Reshaping a nanobody against a Terrabacter DUF306 protein

The surface this nanobody covers is a patch of strands and loop, lined with arginines, methionines and threonines, on a DUF306 domain-containing protein from Terrabacter. Every structure and every change in binding described here is computed by a model, not measured.

Target, possibly one domain of the full protein: MVDEVLAGTTWVVEQVGGVVTTDPRPQLSFDAEGRVTGSTGVNRVMGRYEAADGMLAVLDAATTRMAGPPEAMEQEQRLLAVLSEPQPLVVDGDHLRLGDAETVALLARPAGT

Starting nanobody: QVQLQESGGGLVQAGGSLRLSCAASGNSSSLDDVGWYRQAPGKEREFVAAIDSDGETHYADSVKGRFTISRDNAKNTVYLQMNSLKPEDTAVYYCASFSDGYWGQGTQVTVSS

Predicted complex (target, then binder):
Amino acid sequence: MVDEVLAGTTWVVEQVGGVVTTDPRPQLSFDAEGRVTGSTGVNRVMGRYEAADGMLAVLDAATTRMAGPPEAMEQEQRLLAVLSEPQPLVVDGDHLRLGDAETVALLARPAGT
Amino acid sequence: QVQLQESGGGLVQAGGSLRLSCAASGNSSSLDDVGWYRQAPGKEREFVAAIDSDGETHYADSVKGRFTISRDNAKNTVYLQMNSLKPEDTAVYYCASFSDGYWGQGTQVTVSS
């Protein structure tokens, strides 16, 4: 059973690894069955997620491994690095934040806003 | 809900060939972006090949020139043709559907020297 704070939500990543994202921006969708899917901006990404006790963990992540421009590949690497470790998680209506408030690993807004 | 079924694995001598299939059924999303991954005992799952909805393909360096991924949209099936097999190709091979976030159950490939 997953924490319902993320279930059924889709997010556009605006900042990752301390760097403001550029188009195509990464997106992440979380379902009610513990699956995360989305895009790194270059590649599709998928995995399993667990969200509990203020923490997000992504397990068994996989990507399609297409090549893209250097800046987009750096953006992808930052996203994958953030997802590779358990992260403090805050969702407050208009924002999803991973990481500490002092060291923000990722900031995202709901898709379609 | 999409169900993915891998088939075509088995035991083969080094230098031989196998063709793996990944077929989708159930509540179908079409197979948009599909990847093949493999996991040998005691190792992490590694990327093998991917094909996107436009038919573009990507391969891990270790399999380039030997493996070919393809799709048959009429059959909702993705194939992995594996030629010039080596003992290090021994693994369980999984397909993944990135649009839905599902993995297949895996098919064993064993390459004897």

Numbering runs sequentially along each chain, with no antibody scheme. The target offers R35, R44, V45 and M46 on its strands and A62 through M66 in a loop, which the binder meets with its three CDR loops and its framework residues Y37, F47 and W103. All replacements are in the binder, and each variant is compared with the baseline, the best design up to that point.

1. What is the impact of A96→F + Y102→K on binding strength? Prediction: it decreases. In the baseline, these CDR3 residues lie against target M46 and R35, respectively. The variant cannot be placed with confidence, so its contacts are unknown. A ring may crowd M46 and a lysine may repel R35, but their effects cannot be separated here.

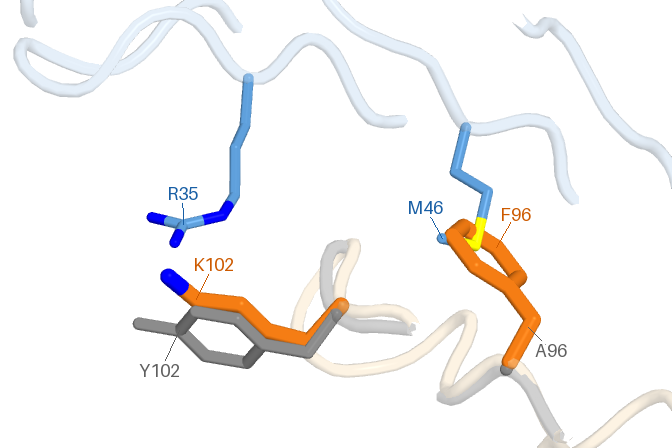
A96→F + Y102→K laid onto the earlier pose near target R35 and M46, with old side chains gray, new ones orange and target residues blue. Throughout, dashed lines are the polar contacts of just the one model drawn; a bond that most other predictions lack is treated as absent in the text.

2. Does F98→L strengthen the binder's hold on the target? Prediction: no, binding gets weaker. F98 in CDR3 spans target R44, V45, M46, A62, T63 and T64, and its backbone hydrogen-bonds to R44. With leucine the pose is uncertain. A smaller, branched side chain probably cannot bridge strand and loop as the flat ring does.

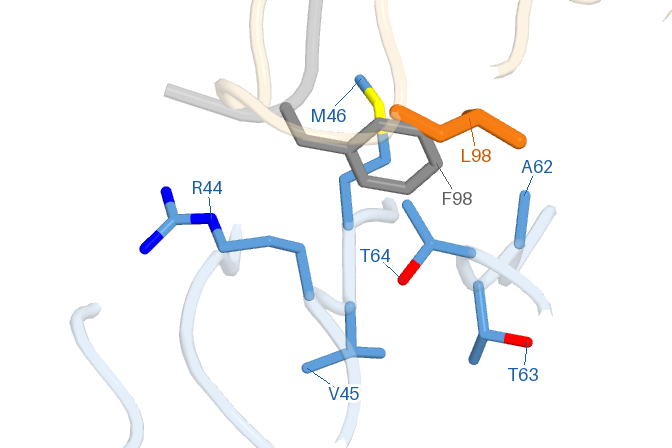
F98→L with target R44 to M46 and A62 to T64.

3. Could you tell me whether S99→A improves affinity? Prediction: no, affinity is about steady. Serine and alanine at this CDR3 position both just graze target R44, which suggests that the hydroxyl contributes little.

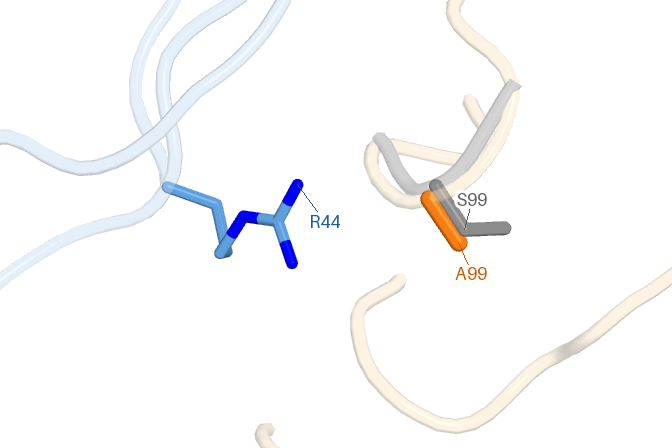
S99→A beside target R44.

4. In what direction, if any, would H58→W move binding? Prediction: downward. H58 in CDR2 rests against target M66, while the tryptophan variant has no reliable placement. The larger ring system may not fit so close to the target loop.

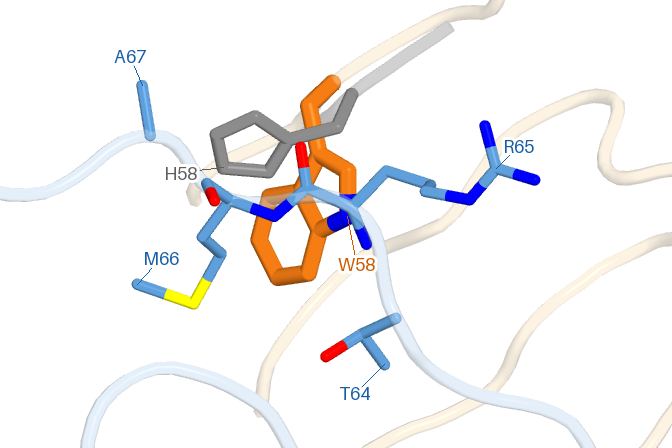
H58→W beside target T64, R65, M66 and A67.

5. Suppose A96→S is introduced; what happens to binding? Prediction: it decreases. Alanine's methyl group meets target M46, and with serine the model is unsure where the binder sits. The size change is small, so the likelier cost is a polar hydroxyl against a nonpolar methionine.

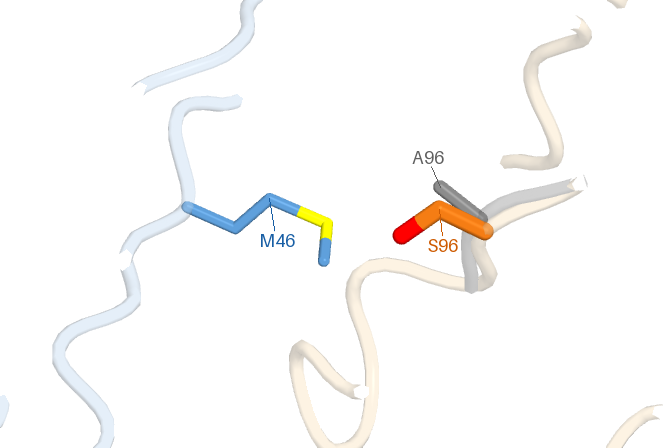
A96→S laid onto the earlier pose, beside target M46.

6. How does A96→Y affect binding strength? Prediction: it decreases. Tyrosine takes the place of the small side chain touching target M46, and no dependable pose emerges. Together with the serine result, this suggests a tight, nonpolar spot with no room for a ring.

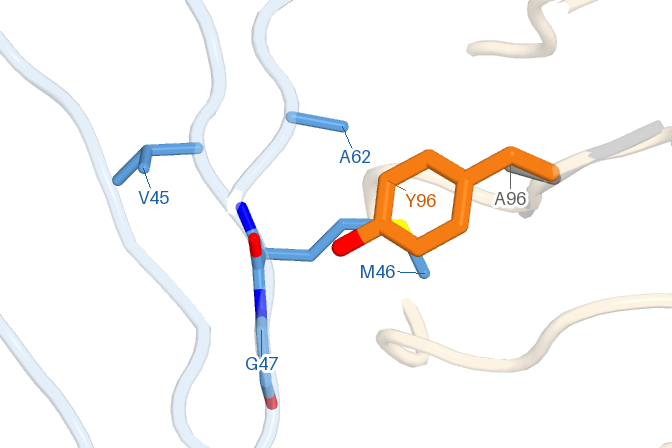
A96→Y laid onto the earlier pose, near target V45, M46, G47 and A62.

7. Does D52→I tighten the binder's grip? Prediction: yes, it strengthens binding. The CDR2 aspartate only brushes target M66, whereas isoleucine settles against it. An uncharged side chain is plausibly a better neighbour for methionine than a carboxylate, which prefers water. D52→I joins the baseline.

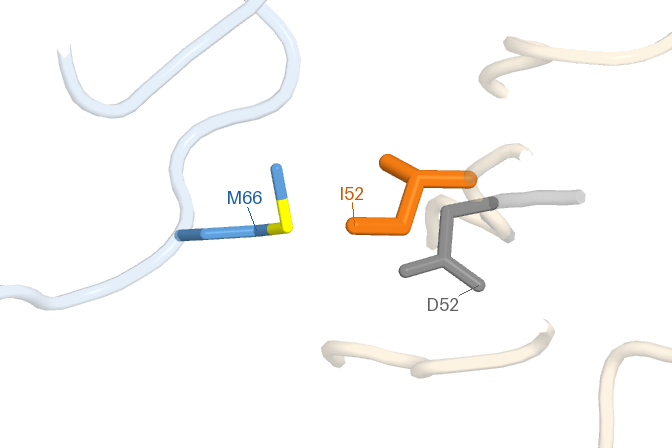
D52→I beside target M66.

8. Would F98→W + Y102→A improve affinity? Prediction: no, affinity drops. W98 keeps most of the phenylalanine's neighbours and hydrogen-bonds to the backbone of target A62. However, Y102 both leans on and hydrogen-bonds to target R35 in this baseline, and alanine gives that up, only skimming M46. Binder A50 also loses touch with target T64. Either replacement could be responsible.

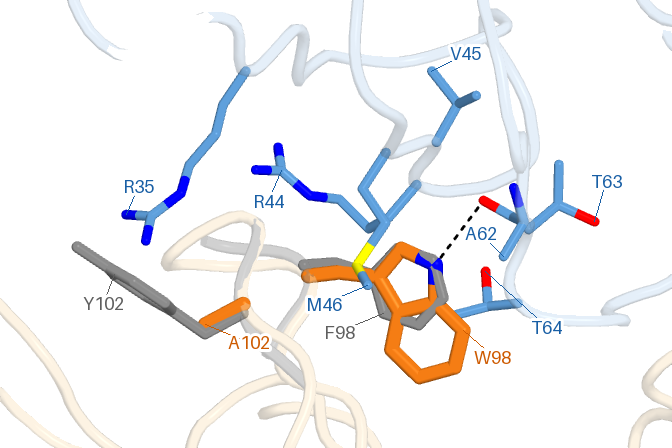
F98→W + Y102→A with target R35, R44 to M46 and A62 to T64.

9. Which way, if at all, would S97→L + F98→W move binding? Prediction: sharply downward. In the baseline, S97 is at the edge of target M46 and F98 lies between strand and loop. The variant's pose is too uncertain to read. Enlarging adjacent CDR3 residues may overfill this region or distort CDR3 itself, though neither replacement can be singled out.

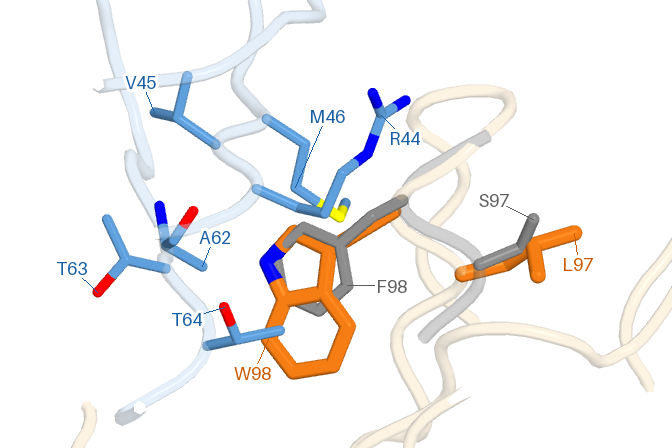
S97→L + F98→W with target R44 to M46 and A62 to T64.

10. What happens to binding with H58→S? Prediction: it increases greatly. Serine preserves histidine's contact with target M66 and adds a hydrogen bond to the backbone of target T64. A short side chain probably lets the loop come close enough for the hydroxyl to reach its main chain. H58→S is carried forward alongside I52.

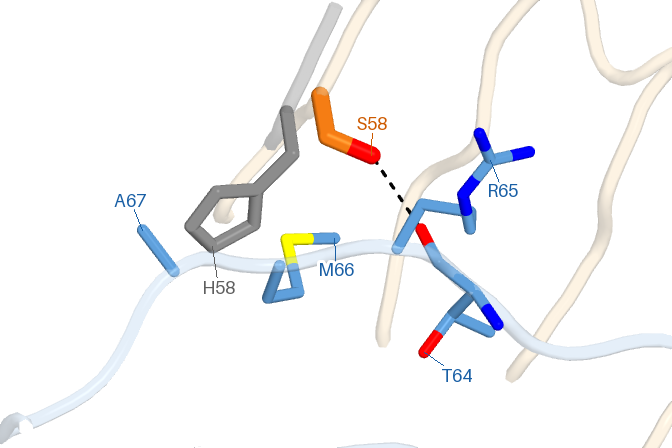
H58→S beside target T64, R65, M66 and A67.

11. What is the impact of D33→S + F98→W on binding strength? Prediction: it decreases. D33 in CDR1 forms a salt bridge with target R44, which serine hardly reaches. W98 covers the same residues as F98 and hydrogen-bonds to the backbone of target A62, but its own backbone bond to R44 is gone. A looser hold on R44 is a plausible cause, shared between the replacements in unknown proportion.

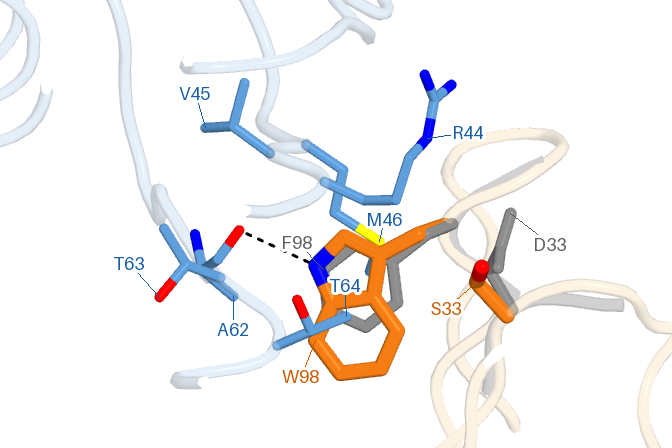
D33→S + F98→W with target R44 to M46 and A62 to T64.

12. Does S99→Q strengthen the hold on the target? Prediction: no, binding stays roughly where it was. Like serine, glutamine only brushes target R44, and its extra length adds a faint contact with T37. The position appears peripheral, and the baseline keeps serine.

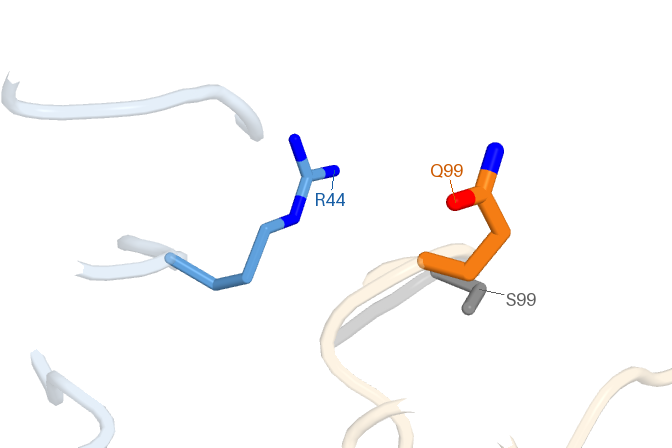
S99→Q beside target R44.

13. Can you say whether S58→Y improves affinity? Prediction: no, affinity drops steeply. Tyrosine still meets target M66 but forfeits the hydrogen bond to the T64 backbone. Elsewhere, binder I52 parts from target T64, binder E56 parts from M66, and binder F98 loses its backbone bond to R44. The ring seems to prop the interface apart, consistent with histidine and tryptophan also being disfavored here.

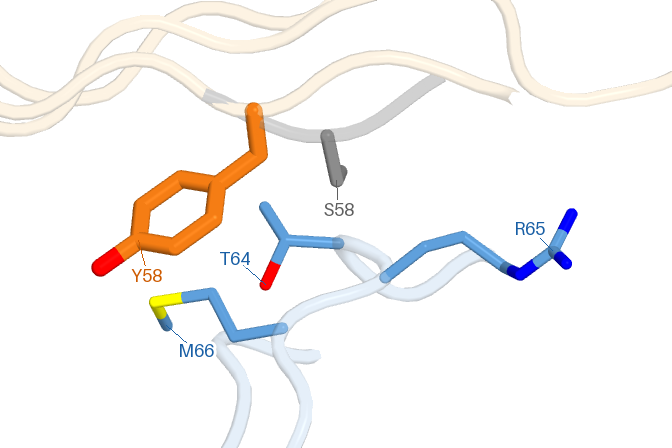
S58→Y beside target T64, R65 and M66.

14. In what direction, if any, would I52→L move binding? Prediction: neither way to speak of. Both side chains lie against target T64 and M66, so the exact branching appears unimportant. Isoleucine stays in the baseline.

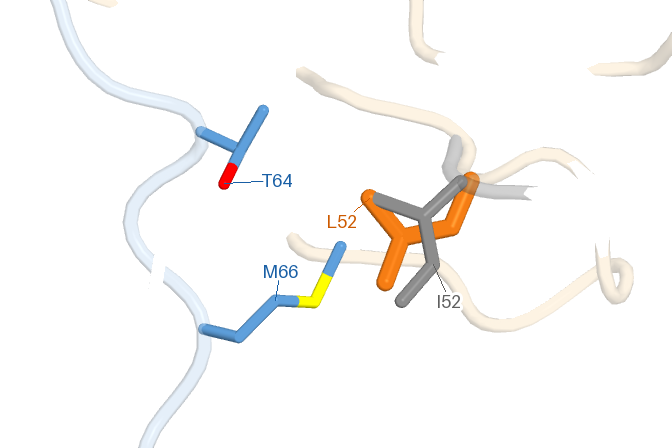
I52→L beside target T64 and M66.

15. Suppose D33→K + D100→K are introduced; what happens to binding? Prediction: it decreases greatly. In the baseline, D33 pairs with target R44, and D100 in CDR3 sits at the fringe of target R35 and T37. The variant has no trustworthy pose. Turning both acids positive near arginines probably swaps attraction for repulsion, although the share of each is unknown.

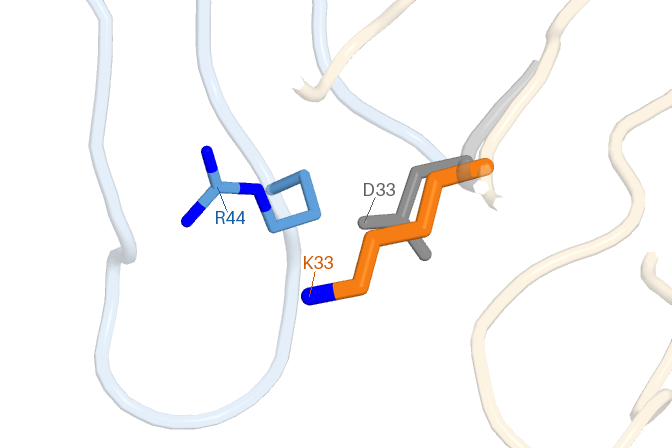
D33→K laid onto the earlier pose, beside target R44.

16. How does F98→D affect binding strength? Prediction: it falls sharply. The ring that reaches from target R44, V45 and M46 across to A62, T63 and T64 is removed, and the model cannot settle on a placement. Despite the nearby arginine, aspartate probably leaves a gap and puts charge in largely nonpolar surroundings.

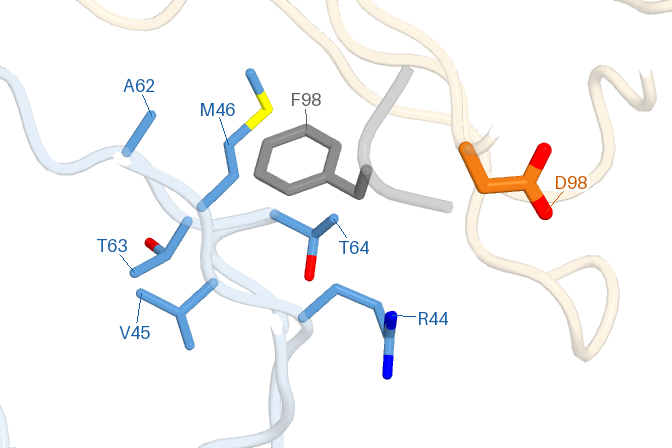
F98→D with target R44 to M46 and A62 to T64.

17. Does G101→R strengthen the binder's hold? Prediction: no, binding gets much weaker. The CDR3 glycine lies lightly against target R35, T37 and M46. Arginine presses on R35 and T37 and gains a salt bridge with target D31, yet binder F98 loses its backbone bond to R44. Added bulk, positive charge beside R35 or the loss of glycine's flexibility may outweigh the new ion pair.

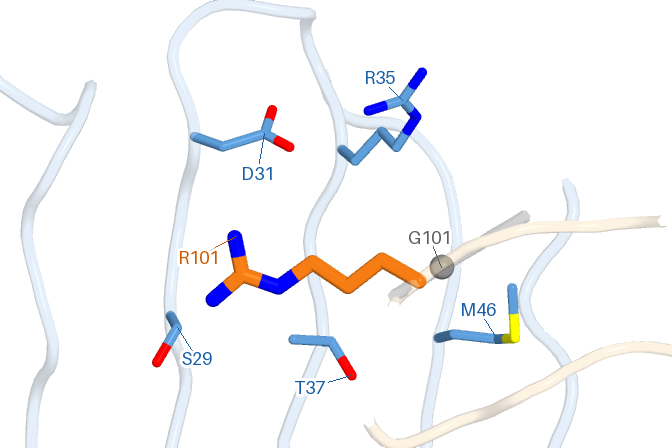
G101→R with target S29, D31, R35, T37 and M46.

18. Would S99→Q + Y102→I improve affinity? Prediction: yes, affinity improves. Residue 99 shifts its faint contact from target R44 to T37, while I102 stays against target R35 without tyrosine's hydrogen bond. Since S99→Q alone made little difference, the gain probably comes from Y102→I, by itself or in combination. The contacts do not explain why. Both replacements enter the baseline.

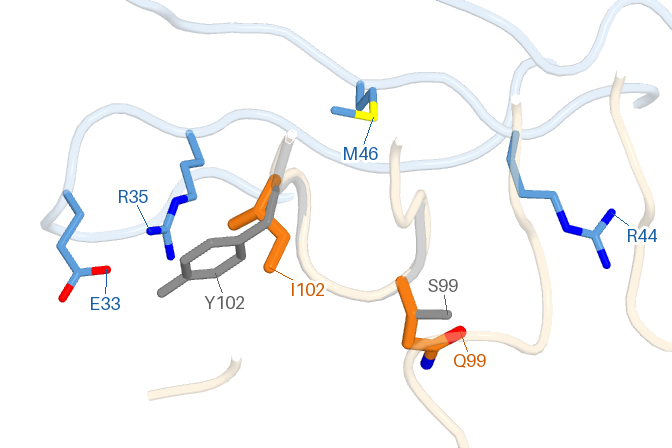
S99→Q + Y102→I with target E33, R35, R44 and M46.

19. Which way, if at all, would I52→N move binding? Prediction: it stays about put. Asparagine keeps the contact with target M66 but not with T64, and binder D32 gains a salt bridge with target R44. That bridge may offset the loss, or shedding the original aspartate's charge may matter more than being hydrophobic. The baseline retains isoleucine.

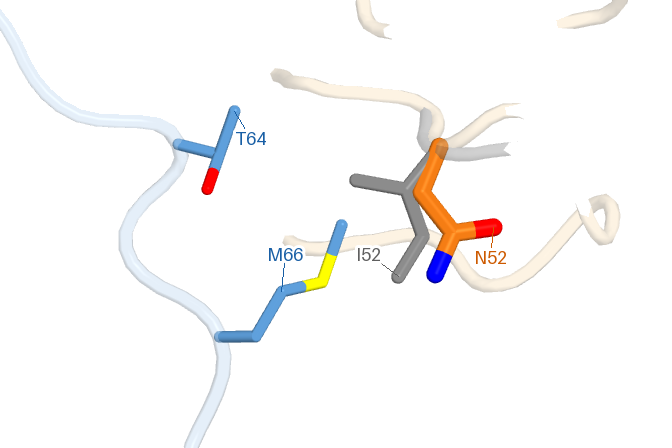
I52→N beside target T64 and M66.

The best design overall is variant 18, carrying D52→I + H58→S + S99→Q + Y102→I. It has a confidently modelled interface and is predicted to bind far better than the starting nanobody.

Final sequence: QVQLQESGGGLVQAGGSLRLSCAASGNSSSLDDVGWYRQAPGKEREFVAAIISDGETSYADSVKGRFTISRDNAKNTVYLQMNSLKPEDTAVYYCASFQDGIWGQGTQVTVSS

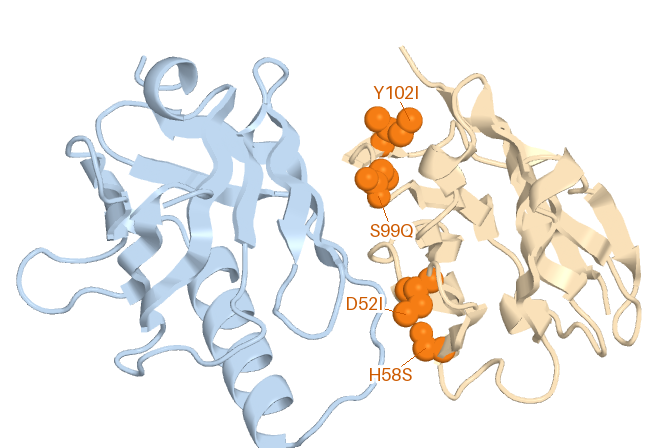
The whole final complex, with the target pale blue, the binder pale orange and side chains that differ from the start as orange spheres.

What, then, does this target want from a binder? At the center, the predictions favor phenylalanine at binder position 98, bridging the target's R44–M46 strand and A62–T64 loop, with a small, nonpolar alanine at 96 against target M46. Binder D33 supplies an acidic partner for target R44. Framework Y37, F47 and W103 also line the interface, though they are never varied.

Along target T64 and M66, the predictions favor serine at binder position 58, able to hydrogen-bond to the backbone, and an uncharged residue at 52, where isoleucine, leucine and asparagine fare similarly. Isoleucine at 102 appears to suit target R35, glycine is preferred to arginine at 101, and 99 accepts serine, alanine or glutamine.

The predictions argue against rings at 58, tyrosine or serine at 96, and leucine or aspartate at 98. Tryptophan at 98 is tested only in pairs, all of which fare worse. Every variant that adds positive charge near the target's arginines is also predicted to bind more weakly, even one that gains a salt bridge.